User: The target is the putative pre-16S rRNA nuclease from Bacteria candidate phyla.

Target sequence: MTKGKYLGIDFGDKRVGIAISDFNKEISFPRDFLEYKSTRGLITEIKKLCEEEQITKIVLGLPIQMDGTFGERAIETQKFFDKLKKHLQGIDIDFFDERLSTEYASKALHKQGIRAKEQKGKRDTLSAQIILQNYLNSLRSK

Starting minibinder: SLEEELETKRRAREAYREFKEELGRSLDELVRLIVESGGSPEDEELIELQIEYIQNATYNFLKVMREHAERIRELRRERRRAQ

Computed backbone of the complex, before any changes:
Amino acid sequence: MTKGKYLGIDFGDKRVGIAISDFNKEISFPRDFLEYKSTRGLITEIKKLCEEEQITKIVLGLPIQMDGTFGERAIETQKFFDKLKKHLQGIDIDFFDERLSTEYASKALHKQGIRAKEQKGKRDTLSAQIILQNYLNSLRSK
Amino acid sequence: SLEEELETKRRAREAYREFKEELGRSLDELVRLIVESGGSPEDEELIELQIEYIQNATYNFLKVMREHAERIRELRRERRRAQ
Repeated sequence: MTKGKYLGIDFGDKRVGIAISDFNKEISFPRDFLEYKSTRGLITEIKKLCEEEQITKIVLGLPIQMDGTFGERAIETQKFFDKLKKHLQGIDIDFFDERLSTEYASKALHKQGIRAKEQKGKRDTLSAQIILQNYLNSLRSK
Repeated sequence: SLEEELETKRRAREAYREFKEELGRSLDELVRLIVESGGSPEDEELIELQIEYIQNATYNFLKVMREHAERIRELRRERRRAQ
């Protein structure tokens, strides 16, 4: 019997949204976002979370543009995937197409400060929750 | 099979246990955001995002519970036909 949870990630250049499944892999729950200050630091935090939550798979959102082309964010997400895969042995990593995720325009967050960062982080985690939930739903619809 | 029915019941109980724990955390955060709000549009957005987290998890929990209930009924009918 496969034990463990899945981790959903909405990757960004400043922040990473985080969601965790239940052990039955049916429901997605939000977790605090992580700041992206360095690749090594971020991978260290993700490894710690995977150990704490008994993660067996990471679902990484892939922000393909609405017309199906790869933009800069999708390319950076793929680069991060390659690095993450090298450091996380024994954990499977899949992509999930984000084109249905809800995102807020950056100009709506023109103020800077602790609240502005928290807002952006919570949006990233909402995206991760949705990404992971859609992935989990796809497993049950087979 | 009876084994499949028992497993479905176990999954339902485990989903409830985890959802209850996660809902508690999410509601604590919602209350914190409301209490600490200064009324700004930014504060209002934080509250709405937290509510959306809760709505998403709750919707999916209830959907899963409905699916488990349907599965249990189906398994019981299958056993009765096989007898």

Every structure and binding outcome here comes from calculation rather than experiment. What does the binder substitution L46A do in the first round?

Expert: Leu46, on the binder's second helix, rests against the target's Glu118, Gln119 and Lys122. Predicted binding is improved with alanine, and this design becomes the current lead. Ala46 gives up Glu118 but keeps the other contacts, so a small side chain may fit more comfortably against this polar patch.

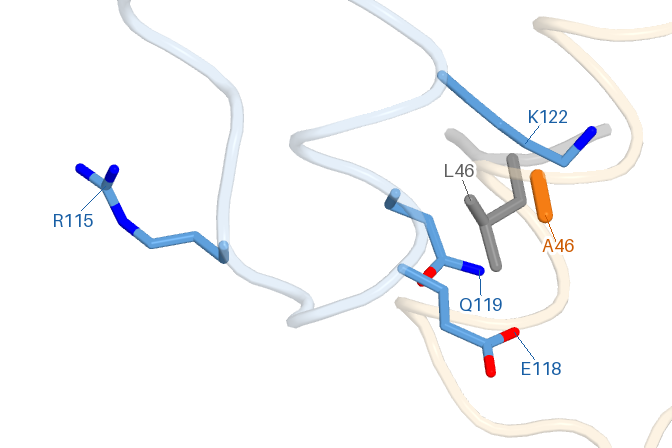
L46A, with the old side chain in gray, the new one in orange, and target residues Arg115, Glu118, Gln119 and Lys122 in blue. Throughout, dashed lines are the polar contacts of just the one model drawn; the text follows the consensus of the predictions, so the two can differ.

User: What about A15V with A46L?

Expert: The binder's Ala15 only grazes the target's Asp22, Asn24, Glu26 and Ile27, while its Ala46 meets target Gln119 and Lys122. The calculation disfavors the pair, so both alanines stay. Val15 settles against target Asp22 and Ile27, and Leu46 regains target Glu118. Undoing the previous gain could explain the loss, leaving valine's own effect uncertain.

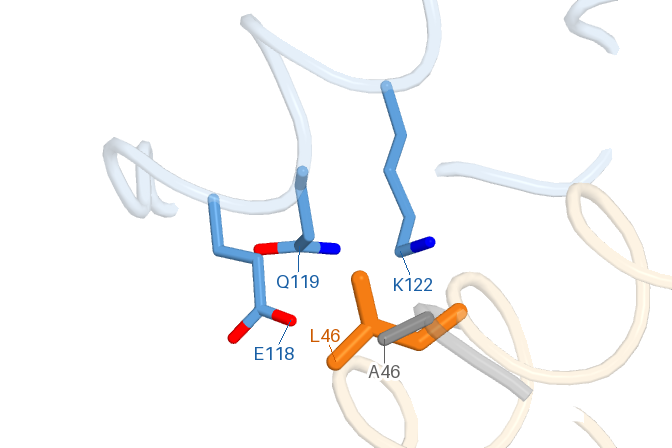
A46L beside target residues Glu118, Gln119 and Lys122.

User: How do A15F and L49Y fare?

Expert: Ala15 lightly brushes the target loop around Asn24, and binder Leu49 lies against target Lys122 and Arg123. Predicted binding is greatly reduced. No reliable bound arrangement emerges, so the new contacts are unknown. Either aromatic ring might be too bulky for its site.

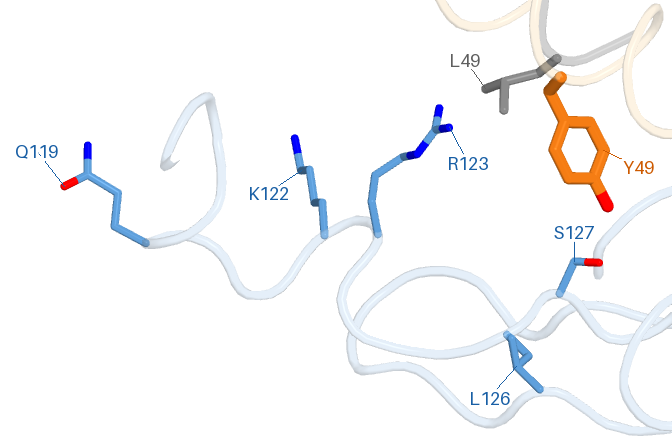
L49Y near target residues Lys122, Arg123 and Leu126.

User: And E18Q with F19Y?

Expert: On the binder's first helix, Glu18 touches target Asp22, despite their like charges, and Phe23, whose backbone it hydrogen-bonds. Binder Phe19 leans on target Phe29. Predicted binding is essentially unchanged, and the current lead stays. Both new residues preserve these contacts, though binder Tyr53 stops packing against target Lys122. Removing the charge repulsion brings no evident net benefit in this pairing.

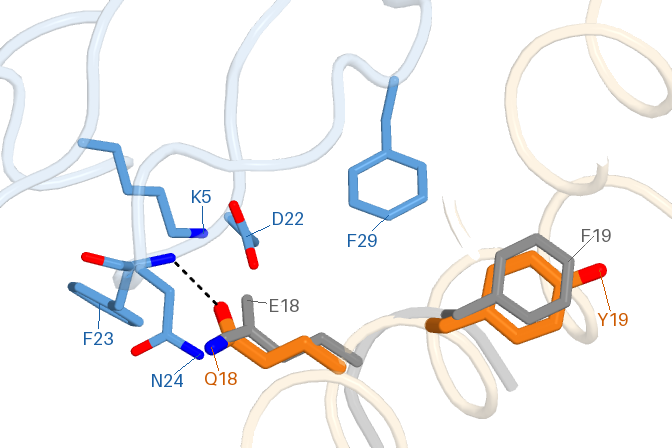
E18Q and F19Y with target residues Asp22, Phe23 and Phe29.

User: What happens with N56V and N60A?

Expert: Asn56 touches and hydrogen-bonds to the target's Gln129, and Asn60 sits against the target's Gln133. The calculation strongly favors this pair, and both substitutions join Ala46 in the current lead.

Val56 contacts target Tyr104, Gln129 and Gln133, while Ala60 meets target Ile27 and Gln133. Nearby, binder Leu49 reaches target Ala108, and binder Glu52 gains hydrogen bonds to target Tyr104 and Ser106. Compact nonpolar side chains probably let the helix seat more snugly, outweighing the lost hydrogen bond, though neither substitution can be credited alone.

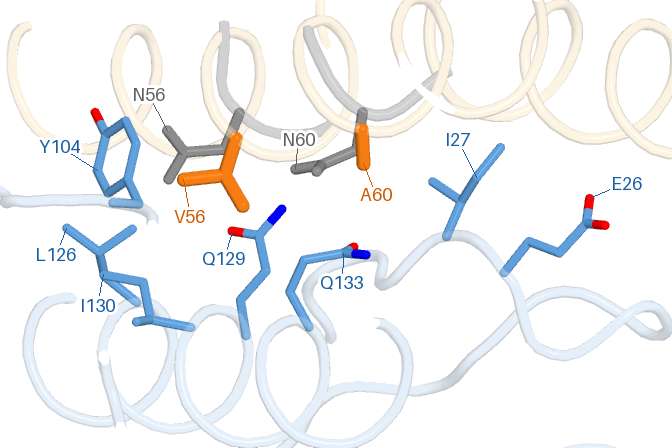
N56V and N60A among target residues Ile27, Tyr104, Gln129 and Gln133.

User: What does E18Y do?

Expert: Glu18 lies against target Asp22 and Phe23, hydrogen-bonding to the latter's backbone. Tyrosine sharply reduces predicted binding and is not kept. Its ring touches target Asp22 and Phe29 but loses Phe23. Binder Glu52 also loses hydrogen bonds to target Tyr104 and the backbone of Lys107 and Ala108, although binder Tyr59 reaches target Tyr104. Since glutamine keeps the backbone bond and is tolerated, bulk or the missing bond is a likelier cause than the lost charge.

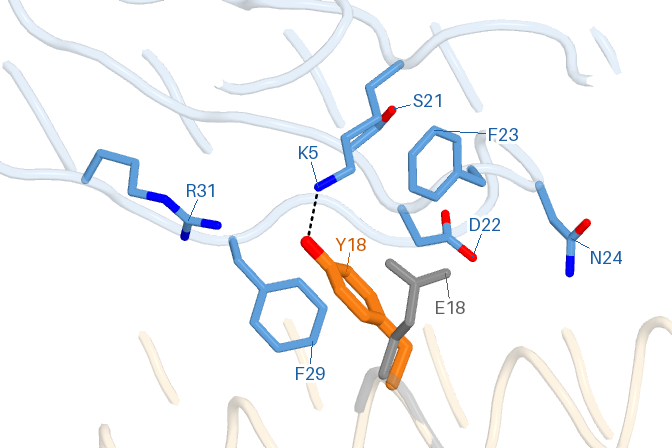
E18Y alongside target residues Asp22, Phe23 and Phe29.

User: How about A57V with V64H?

Expert: Ala57 faces the target's Phe29, and Val64 touches the target's Glu26. The pair is heavily disfavored, and the calculation cannot place the binder with confidence. A branched valine might crowd the phenylalanine, or histidine might fit poorly, but there are no dependable contacts to decide from.

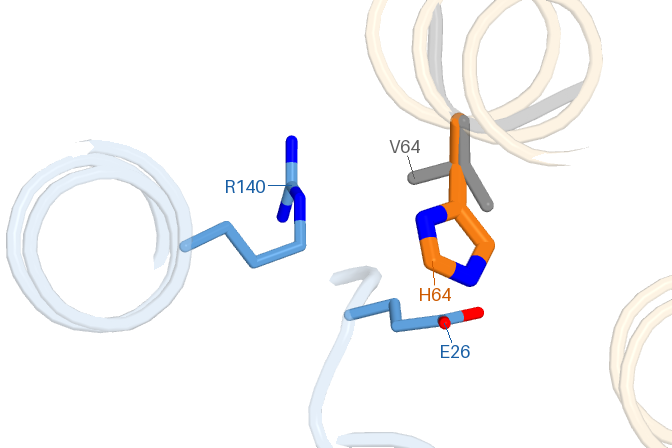
V64H, overlaid on the earlier design's pose, with target residues Glu26 and Arg140.

User: What comes of Q55F and V56H?

Expert: Gln55 hydrogen-bonds to target Tyr104, and Val56 nestles among target Tyr104, Gln129 and Gln133. Predicted binding is reduced, so the current lead stands. Phe55 finds no lasting partner, while His56 touches target Tyr104 and Ile130. The contacts that binder Leu49 and Glu52 gain in the fifth round disappear. The larger side chains may unseat this stretch of helix.

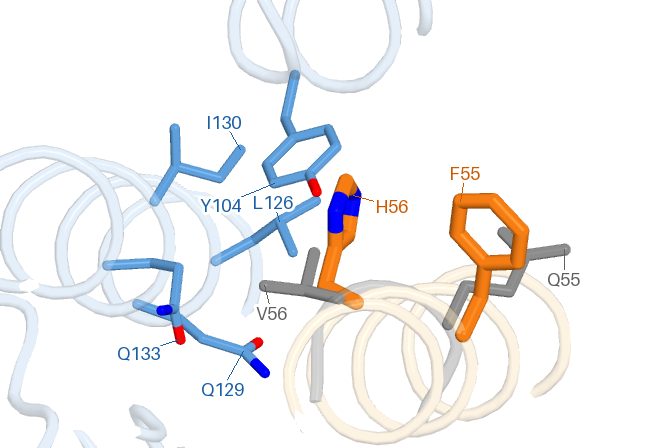
Q55F and V56H near target residues Tyr104, Gln129, Ile130 and Gln133.

User: And A15F paired with V56A?

Expert: Ala15 skims the target loop around Asn24, while Val56 contacts target Tyr104, Gln129 and Gln133. Predicted binding is much reduced, with no trustworthy model of the complex. Both variants carrying Phe15 end this way, which suggests there is little room for a ring, although neither tests it alone.

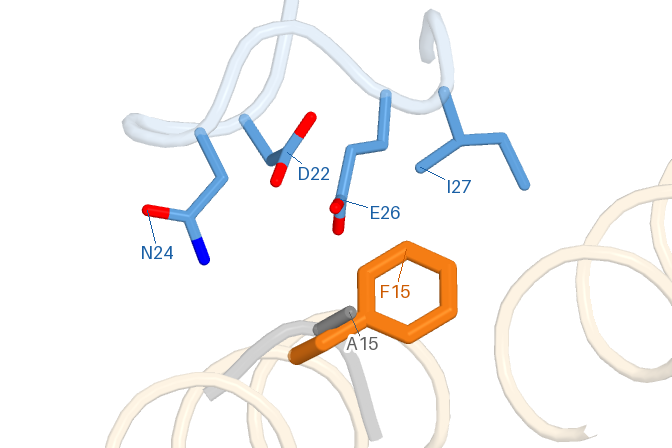
A15F beside target residues Asp22, Asn24, Glu26 and Ile27.

User: What is the effect of H68K?

Expert: His68 hydrogen-bonds to the target's Glu26. With lysine, predicted binding is about the same, and histidine stays. Lys68 forms a salt bridge with that same glutamate, apparently trading one polar interaction for another of similar worth.

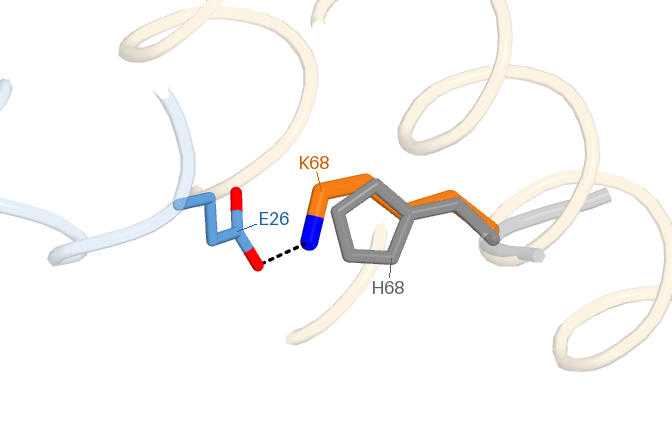
H68K with target residue Glu26.

User: How do E42D and E48K compare with the current lead?

Expert: Glu42 hydrogen-bonds through its backbone to target Gln119, and Glu48 scarcely reaches target Ala108. The calculation has no real preference, so neither substitution is adopted. Asp42 keeps the backbone bond, which needs no particular side chain, and Lys48 makes no persistent contact. Binder Tyr59 gains target Tyr104, while the fifth-round contacts of binder Leu49 and Glu52 are lost, suggesting that those are not decisive by themselves.

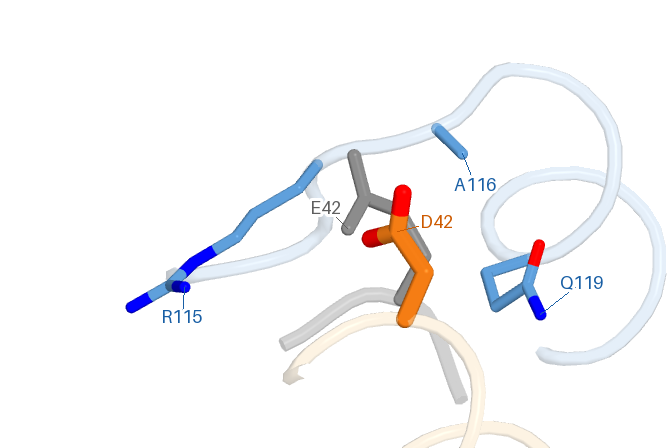
E42D near target residues Arg115, Ala116 and Gln119.

User: What about L49S with A60R?

Expert: Leu49 fits among the target's Ala108, Lys122, Arg123 and Leu126, and Ala60 abuts the target's Ile27 and Gln133. This combination is strongly disfavored by the calculation, which finds no convincing docked position. Serine may strip away useful nonpolar packing, and arginine may overfill a close approach, but their effects cannot be separated.

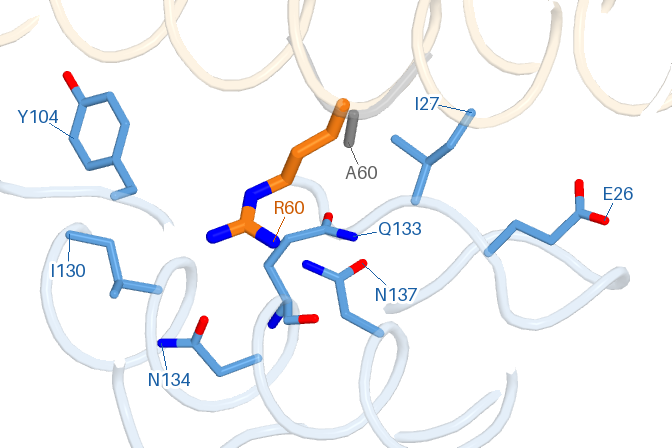
A60R, superimposed on the earlier design's pose, with target residues Ile27, Gln133 and Asn137.

User: What does K63Q change?

Expert: Lys63 forms a salt bridge with target Glu103 but also lies near the positively charged target Arg140. Predicted binding is effectively unchanged, and lysine is retained. Gln63 has no stable target contact, and binder Ala60 loses touch with target Ile27. Removing an attraction and a repulsion together may roughly cancel out.

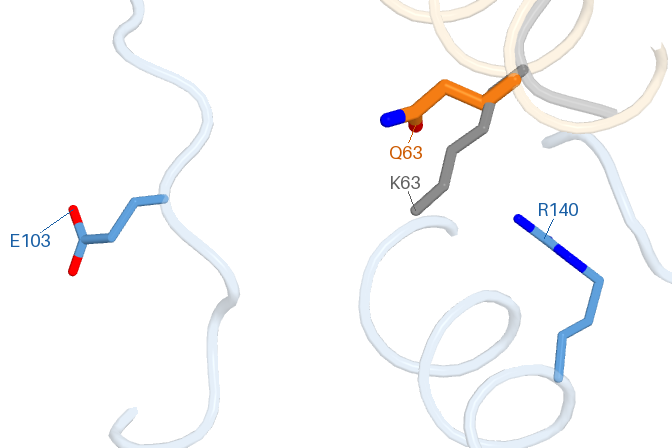
K63Q with target residues Glu103 and Arg140.

User: How does a round with S26M and E45Y turn out?

Expert: The binder's Ser26 has no consistent target contact, and its Glu45 forms a salt bridge with target Arg123. Predicted binding is improved, and both substitutions enter the current lead.

Met26 reaches target Pro30. Tyr45 lies against target Ala108, Lys111, Ile114 and Gln119, hydrogen-bonding to the Ala108 backbone and to Arg123. Binder Glu52 also gains packing against target Tyr104. The longer or broader side chains plausibly cover unused surface, with tyrosine's hydroxyl preserving a polar link, but their individual shares are unknown.

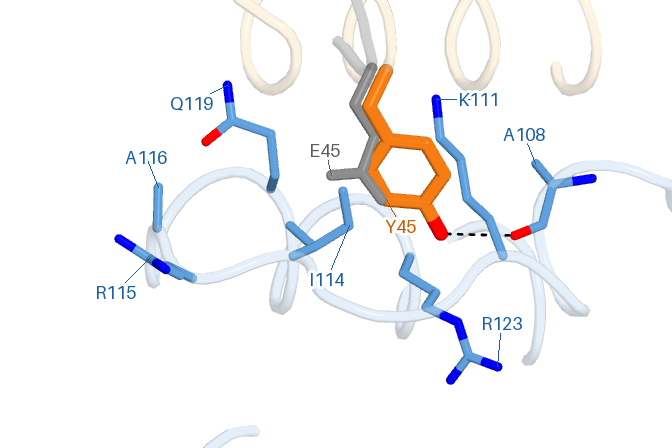
E45Y among target residues Ala108, Lys111, Ile114, Gln119 and Arg123.

User: And E22P?

Expert: The binder's Glu22 touches target Phe29 and forms a salt bridge with target Arg31. Proline is disfavored by the calculation, so glutamate remains. Pro22 keeps the ring contact but loses the salt bridge, and binder Arg11 lets go of target Asn24. Some packing appears elsewhere, including binder Phe19 against target Ile27. Proline lacks a backbone hydrogen-bond donor, so it may distort the first helix as well as removing the charge.

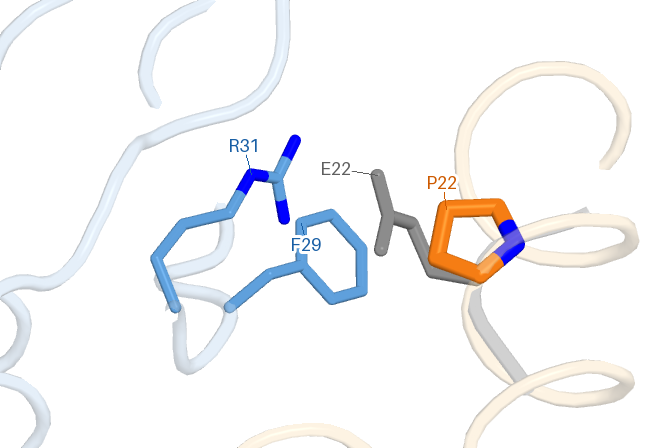
E22P beside target residues Phe29 and Arg31.

User: What happens with Y45M and Y53N?

Expert: Tyr45 spans the target patch around Ala108, Ile114 and Arg123. Tyr53 rests against target Pro30, Lys122, Thr125 and Leu126, hydrogen-bonding to the Lys122 backbone and, through its own backbone, to target Gln129. Predicted binding is greatly reduced, and both tyrosines stay.

Met45 merely brushes target Gln119. Asn53 keeps target Pro30 and adds a side-chain hydrogen bond to Gln129, but loses the other partners. Binder Glu42 loses its bond to target Gln119, and binder Glu48 parts from target Ala108 and Lys111. The rings probably supply broad packing that these replacements cannot, though the loss cannot be assigned to either alone.

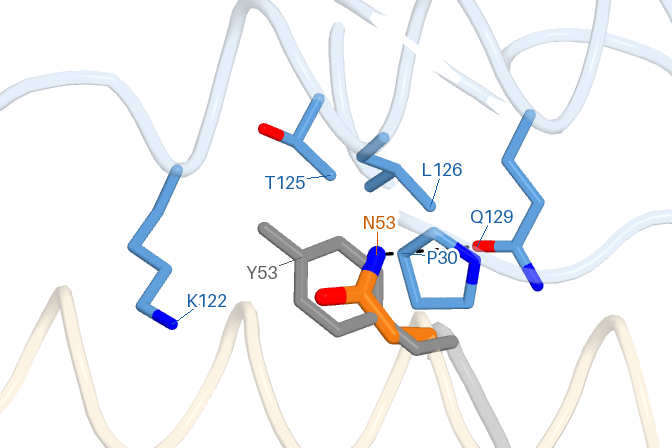
Y53N with target residues Pro30, Lys122, Thr125, Leu126 and Gln129.

User: Which design is best overall?

Expert: The design carrying S26M, E45Y, L46A, N56V and N60A ranks highest. Its modelled interface is confident, and its predicted binding is greatly improved over the start.

Final sequence: SLEEELETKRRAREAYREFKEELGRMLDELVRLIVESGGSPEDEYAIELQIEYIQVATYAFLKVMREHAERIRELRRERRRAQ

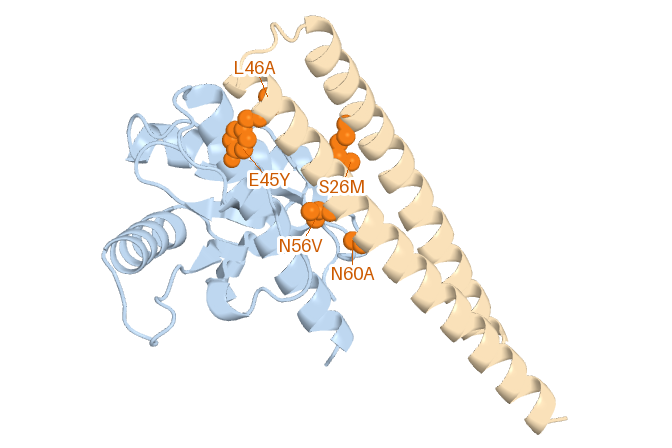
The whole final complex, with the target in pale blue, the binder in pale orange, and side chains that differ from the start as orange spheres.

User: What does this target want from a binder?

Expert: The predictions favor a second helix that mixes broad side chains with compact ones. Binder Tyr45 and Tyr53 combine ring packing with hydrogen bonds to the target backbone, and Leu49 supplies nonpolar contact between them. Alanine is preferred at binder position 46, as is the Val56 and Ala60 pair facing target Tyr104, Gln129 and Gln133.

On the first helix, the favored design places Phe19, Glu22 and Met26 along target Phe29, Pro30 and Arg31, with glutamate or glutamine at binder position 18 able to bond to the target's Phe23 backbone. The polar swaps tried at binder positions 42, 48, 63 and 68 make little predicted difference.

The calculations argue against tyrosine at binder position 18 and proline at 22. With less certainty, because the substitutions come in pairs, they also discourage extra bulk at 15, 55, 56, 57, 60 and 64, serine or tyrosine at 49, and giving up the tyrosines at 45 and 53.